# A minibinder against a bacterial NADAR domain

The target was a bacterial NADAR domain-containing protein, and the starting design was a 90-residue minibinder.

Target: MGRAVRGFDDAAWKHAAFDLVVQGNLAKFSQHAAMGEFLLRTGEQVLVEASPYDAIWGIGMAASHADAREPARWRGQNLLGFALMAVRDRLRAG

Starting design: QLSSEEIAEIIREVLKELDKNPPDPSKIYIYRDKRKGHGFFVRFPFPEPDKSFLKKLSPKLKERLEKAGYSKVNVVASNGRIYIYFWRRR

The predicted pose of the binder on its target:
């Protein structure tokens, strides 16, 4: 298994993975009108992936955790939540 | 704590420093997260983003925003837009 090169490639790796996740979810949410409409109804709210086991794509804690409502205290990057906000942005623009 | 105008100016300054034409301030859309007013989601058009530019942009934005008291700065791009997500440090 290849390992990521530290430093330079971390940002490039995250960008490539982020873009793929946005594209996959855009396809999913575009294929199902009810899902797309639900996502659009969240308006401008920050979407949160409450995943206690994923500190990259989730917040690294369950939704029931007291700190789940305090983003400065999250244990994860919430990239999936952020990706879904980008999907929402794309659906709104058409 | 920075105003939306100050955040937009930081972004425009960093883009200029990296030899890019910054978007007009009216094209830099800034959402304030209503959870205690602690976070920002910023987006602006940036056609044809490439990975090497994001490697230069991300640490400069992180440095500037962390000096201003923010944390958890994420800079990502998709579909001709750059998105920046960060939170006020408590």
């Amino acid at each position: 298994m290849g390992r990521a090169v530290r430093g330079f490639d971390d940002a490039a790796w995250k960008h490539a993975a982020f873009d793929l996740v946005v594209q996959g979810n855009l396809a999913k949410f575009s294929q199902h009108a009810a899902m797309g409409e639900f996502l659009l109804r969240t308006g401008e709210q920050v979407l949160v992936e409450a995943s206690p086991y994923d500190a990259i794509w989730g917040i690294g804690m369950a939704a029931s955790h007291a700190d789940a409502r305090e983003p400065a205290r999250w244990r994860g990057q919430n990239l999936l939540g952020f990706a879904l906000m980008a999907v929402r942005d794309r659906l709104r623009a058409g | 704590q920075l105003s939306s105008e100050e955040i937009a100016e930081i972004i425009r300054e960093v883009l200029k420093e990296l030899d890019k034409n910054p978007p007009d301030p009216s094209k830099i859309y800034i959402y304030r997260d209503k959870r205690k007013g602690h976070g920002f989601f910023v987006r602006f058009p940036f056609p044809e983003p490439d990975k090497s530019f994001l490697k230069k942009l991300s640490p400069k934005l992180k440095e500037r925003l962390e000096k201003a008291g923010y944390s958890k700065v994420n800079v990502v791009a998709s579909n001709g837009r750059i998105y920046i997500y960060f939170w006020r440090r408590r």

Nothing here was measured: the structures and effects on binding are all computed predictions.

The binder laid a four-stranded sheet against a largely helical surface. Its F41, V76, Y83 and Y85 rested on the target's M85, F18, A86 and F82, respectively. Binder R43 and R81 formed salt bridges with target D89, which also hydrogen-bonded to Y83. To one side, binder W87 met target V46, P71 and W74; to the other, the binder's second helix lay near target D9 and H15. Every mutation below was made in the binder, on the running best.

## The sheet and its neighboring loops

Y83H, in strand 4, was predicted to hurt binding badly. The tyrosine had lain against target A86 while hydrogen-bonding to D89, and with histidine no reliable binding position emerged. The shorter ring may have been unable to do both jobs.

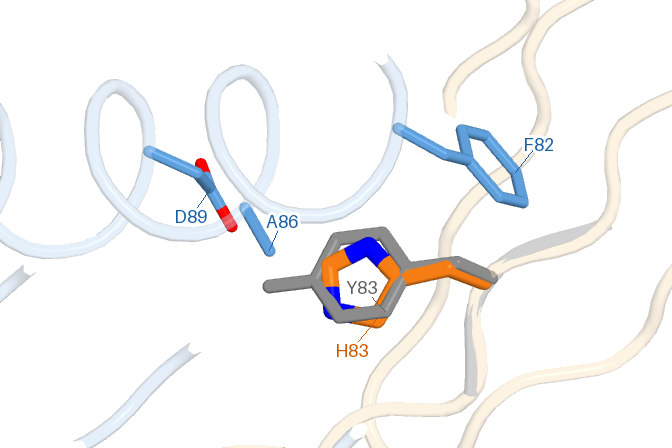
Y83H laid onto the earlier design's pose near target F82, A86 and D89, with the old side chain gray, the new one orange and target residues blue. Each close-up shows one of several predicted models, with close polar atoms joined by dashes; the discussion ignores those that don't recur across predictions.

Bearing F41Y in strand 2, the binder was predicted to bind more strongly, and this mutant became the running best. Both rings rested on target M85, so the contacts did not explain the gain, though a hydroxyl may suit the charged surroundings.

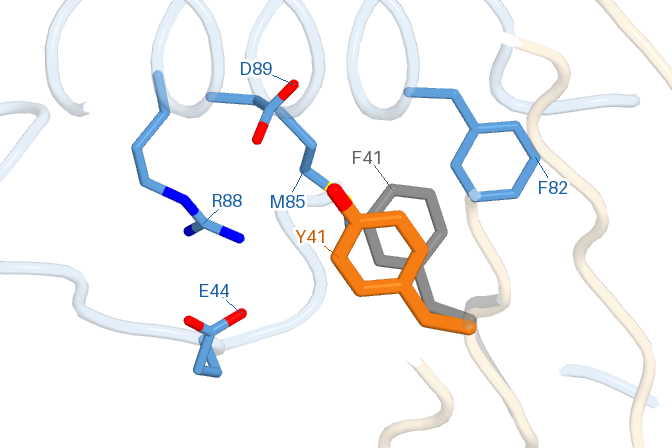
F41Y near target E44, M85, R88 and D89.

With Y29V, Y85L and R90Q together, predicted affinity fell steeply. Binder Y29 in strand 1 had hydrogen-bonded to target E44, Y85 in strand 4 had covered F82 and M85, and the binder's terminal R90 had formed a salt bridge with E70. The mutant found no dependable placement, and no single mutation could be blamed.

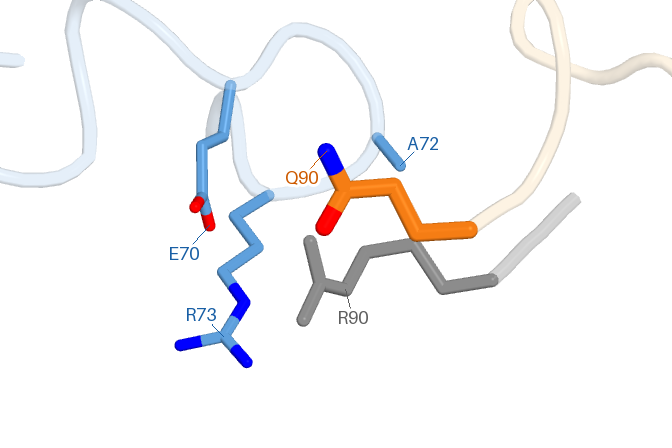
R90Q near target E70, A72 and R73.

In the R35S and N74Q mutant, modelled recognition was far poorer than in the running best. The loop arginine had only grazed target R69, and serine made no lasting contact. In strand 3, N74 had leaned on target F82, whereas glutamine reached Q77 and hydrogen-bonded to its backbone. Which mutation cost more was unclear.

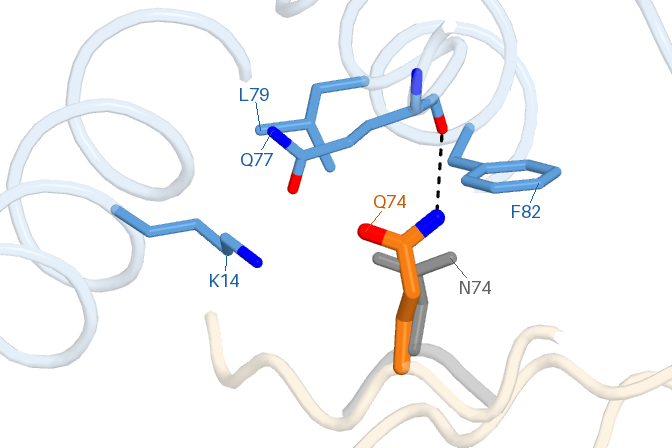
N74Q near target K14, Q77, L79 and F82.

The predicted grip of the Y41H mutant tightened, making it the running best. Histidine kept the contact with target M85 and added V46, while binder R43 gained a salt bridge to E44. Given the progression from phenylalanine through tyrosine, this site seemed to prefer a ring with some polarity.

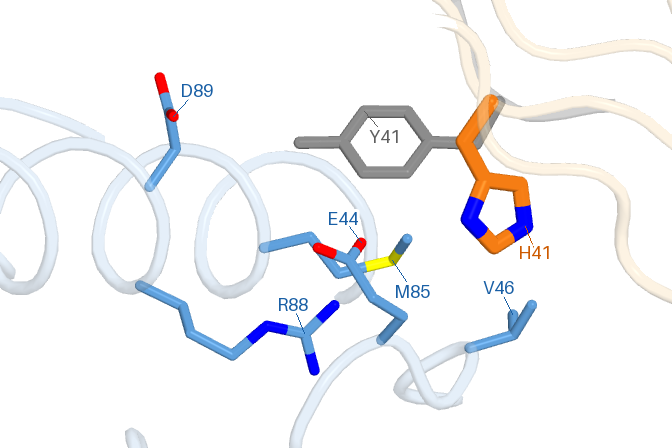
Y41H near target E44, V46, M85 and D89.

R35F with K72F, both in loops, seemed to hurt predicted binding severely. Neither residue at 35 held steady contact. Binder K72 had touched target A72 and hydrogen-bonded to the backbone of W74. Phenylalanine lay against P71, A72 and W74 but could not supply that bond, so the added packing may have been a poor exchange.

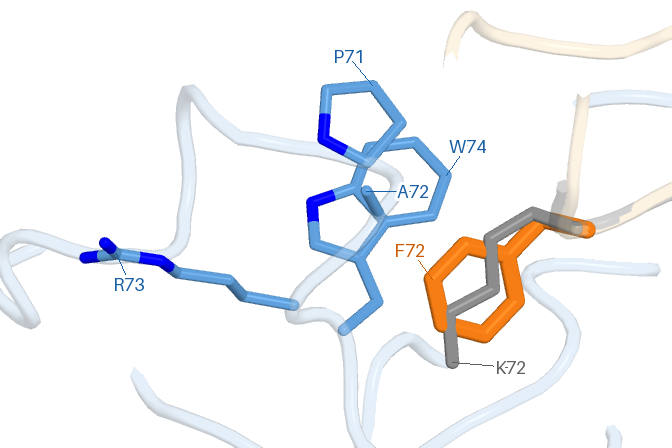
K72F near target P71, A72, R73 and W74.

Carrying A77G in strand 3, the binder was expected to bind much less strongly. Alanine had only brushed target H15, F18 and D19, and glycine still brushed the latter two. So small a change in contact explained little; glycine's flexibility may instead have unsettled the strand.

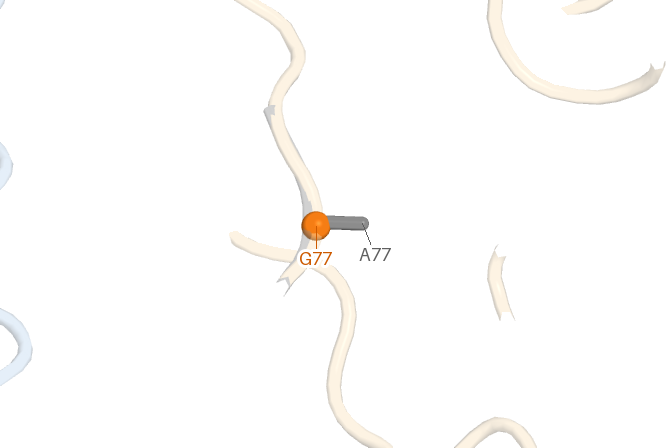
A77G, with no target residue close enough to be drawn.

With D33L in strand 1, computed affinity fell. Leucine pressed against target V46, which aspartate had scarcely reached, but binder H41 lost V46 and Y29 lost E44. The new hydrophobic contact apparently came at its neighbors' expense.

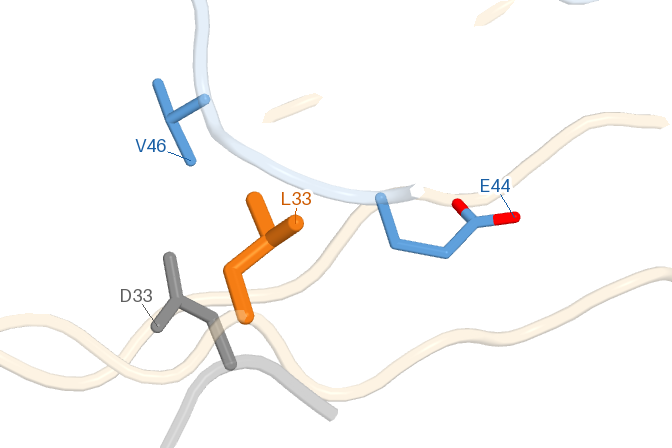
D33L near target E44 and V46.

In the Y85V mutant, predicted recognition was much poorer. Tyrosine had spanned target F82 and M85, whereas valine touched F82 and V46 and gave up M85. A short, branched side chain probably covered this hydrophobic surface less well than a broad ring.

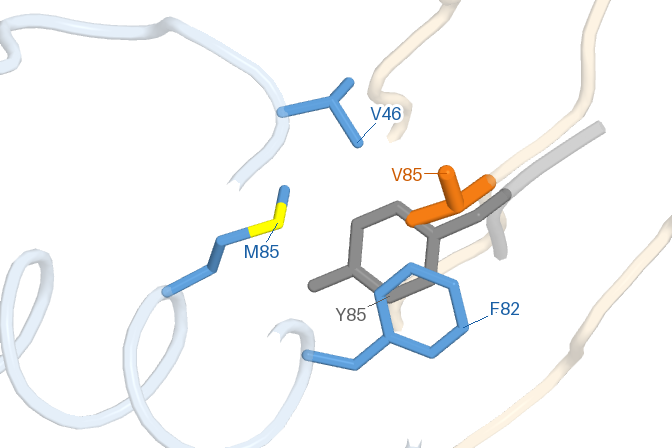
Y85V near target V46, F82 and M85.

The modelled grip of the N74D and Y83F mutant loosened drastically, leaving no trustworthy pose. Aspartate introduced a charge where binder N74 had touched target F82, and phenylalanine lacked the hydroxyl that Y83 had offered to D89. Either could have been responsible.

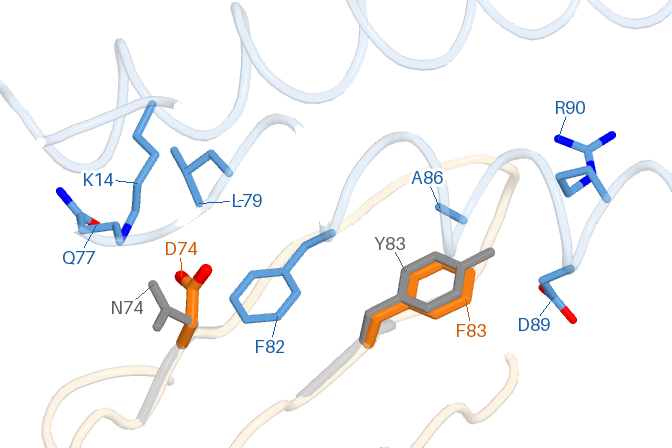
Y83F and N74D laid onto the earlier design's pose near target K14, F82, A86 and D89.

Y83K was likewise predicted to hurt binding greatly, again with no settled pose. Lysine might in principle pair with target D89, but it could not reproduce tyrosine's flat packing on A86 and D89. All the replacements here were consistent with a need for both the ring and its hydroxyl.

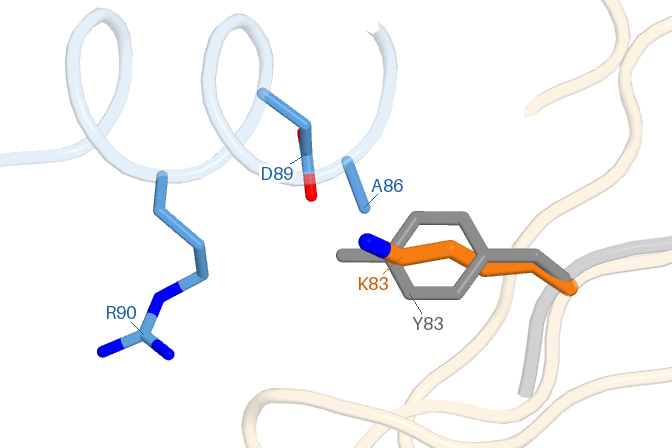
Y83K laid onto the earlier design's pose near target A86, D89 and R90.

## Around target F18 and D9

Bearing K55D and V76M, the binder was predicted to bind more strongly, and both mutations were carried forward. In helix 2, aspartate gave up lysine's salt bridge to target D9 and only skimmed A11 and A12. In strand 3, valine had touched H15 and F18, while the longer methionine reached F18 and F82. Binder S78 and N79 also gained hydrogen bonds to target Q23. Better hydrophobic filling was a plausible cause, although neither mutation was tested alone.

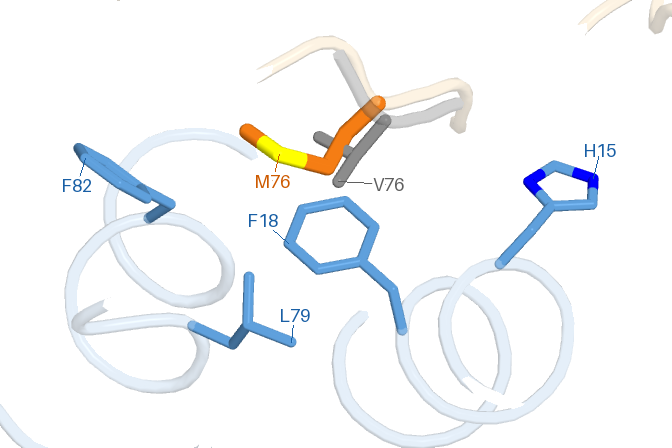
V76M near target H15, F18, L79 and F82.

## The flank from target E44 to P71

With the loop mutation S71F, expected affinity fell. Serine had hardly touched target A72, and phenylalanine settled against both P71 and A72. However, binder K72 lost its bond to the W74 backbone and M76 lost F82, suggesting that the bulky ring shifted the fit.

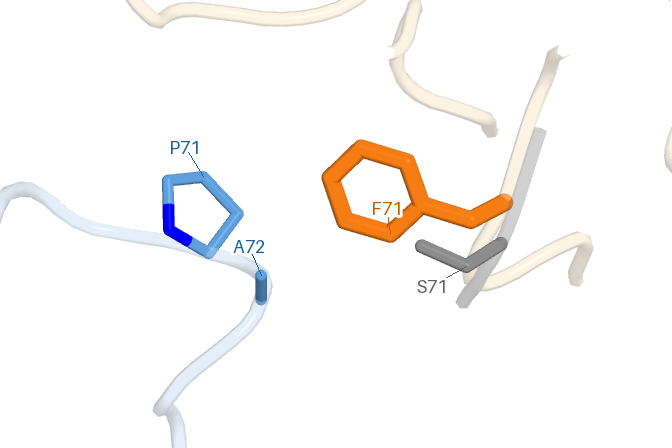
S71F near target P71 and A72.

In the K36L, N74Q and W87F mutant, predicted recognition improved, and it became the running best. The loop lysine had touched only target P71, whereas leucine nestled among V46, V48, R69, P71 and W74, a largely nonpolar patch. In strand 4, phenylalanine kept tryptophan's contacts with V46, P71 and F82 and added W74.

Binder Q74 stayed on F82 and hydrogen-bonded to target K14 and Q77. N74Q had fared badly alongside R35S, so its effect may depend on its companions; here binder R35 remained and bonded to target Q45. The credit could not be divided.

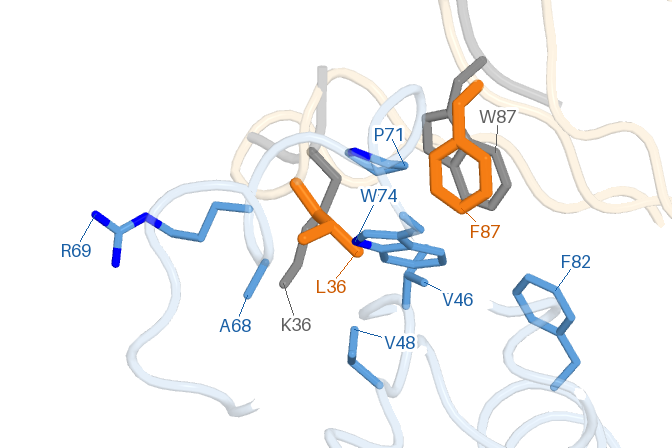
K36L and W87F near target V46, V48, R69, P71, W74 and F82.

The computed grip of the Y31S, K72I and F87Y mutant loosened. In strand 1, serine kept tyrosine's contact with target E44 and added a hydrogen bond. But isoleucine lost binder K72's contacts, including the bond to target W74, and Y87 touched P71 and A72 while leaving V46, W74 and F82. These losses plausibly outweighed the new bond.

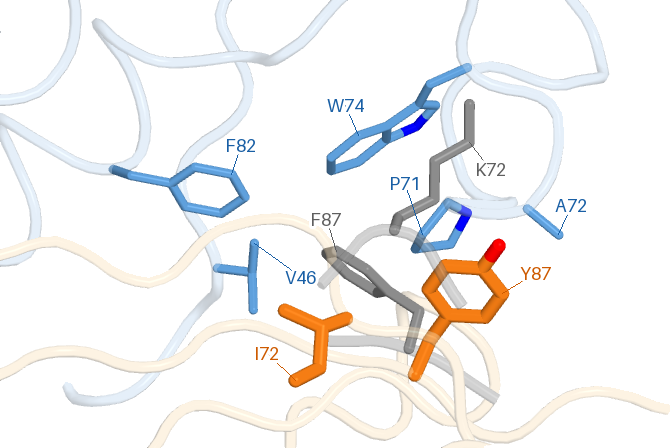
F87Y and K72I near target V46, P71, A72, W74 and F82.

Y31A seemed not to matter for predicted binding, and the running best stood. Alanine still touched target E44, and binder Y29 regained a hydrogen bond to it, so the large ring appeared dispensable.

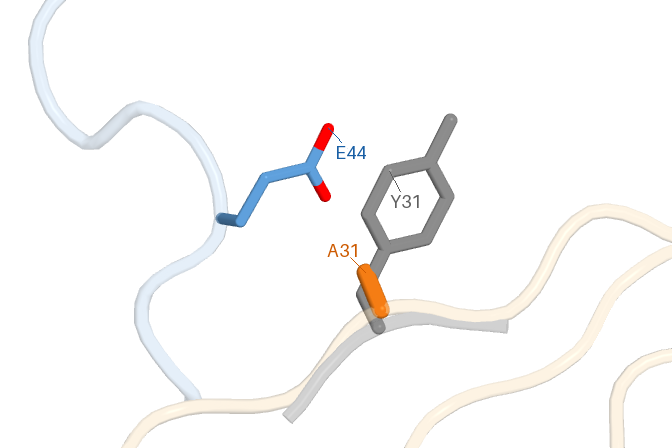
Y31A beside target E44.

## The whole interface

The best design overall carried K36L, F41H, K55D, N74Q, V76M and W87F. It was predicted to bind far better than the start, with a confidently modelled interface.

Final design: QLSSEEIAEIIREVLKELDKNPPDPSKIYIYRDKRLGHGFHVRFPFPEPDKSFLDKLSPKLKERLEKAGYSKVQVMASNGRIYIYFFRRR

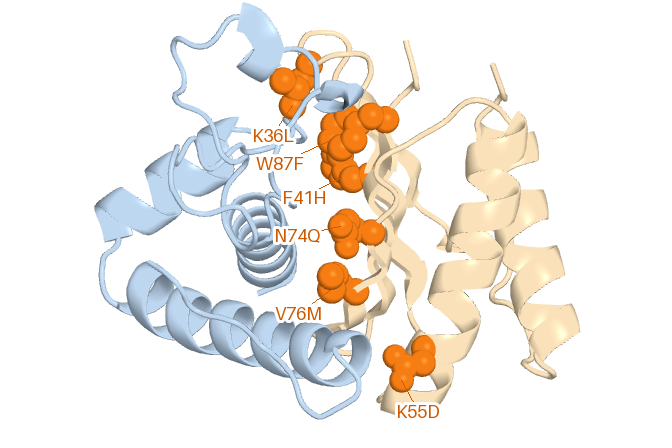
The final complex, with the target pale blue, the binder pale orange and side chains that differ from the start as orange spheres.

The predictions favored a binder that covers target F82, M85 and A86 with aromatic rings and meets D89 with polar partners. That meant tyrosines at binder 83 and 85, flanked by R43 and R81, and a small polar ring, histidine, at 41 between target E44 and M85.

With less certainty, since they arrived in combinations, the predictions favored leucine at binder 36 and phenylalanine at 87 for the target's V46, P71 and W74 patch, methionine at 76 against F18, and glutamine at 74 toward K14 and Q77. Lysine at binder 72 looked worth keeping, as every mutant that lost its bond to the target's W74 backbone fared worse. Position 31 tolerated alanine, and the salt bridge to target D9 appeared expendable.

The predictions argued against replacing binder Y83, shrinking Y85, putting glycine at 77, or adding hydrophobic bulk at 33 or 71, where new contacts displaced existing ones.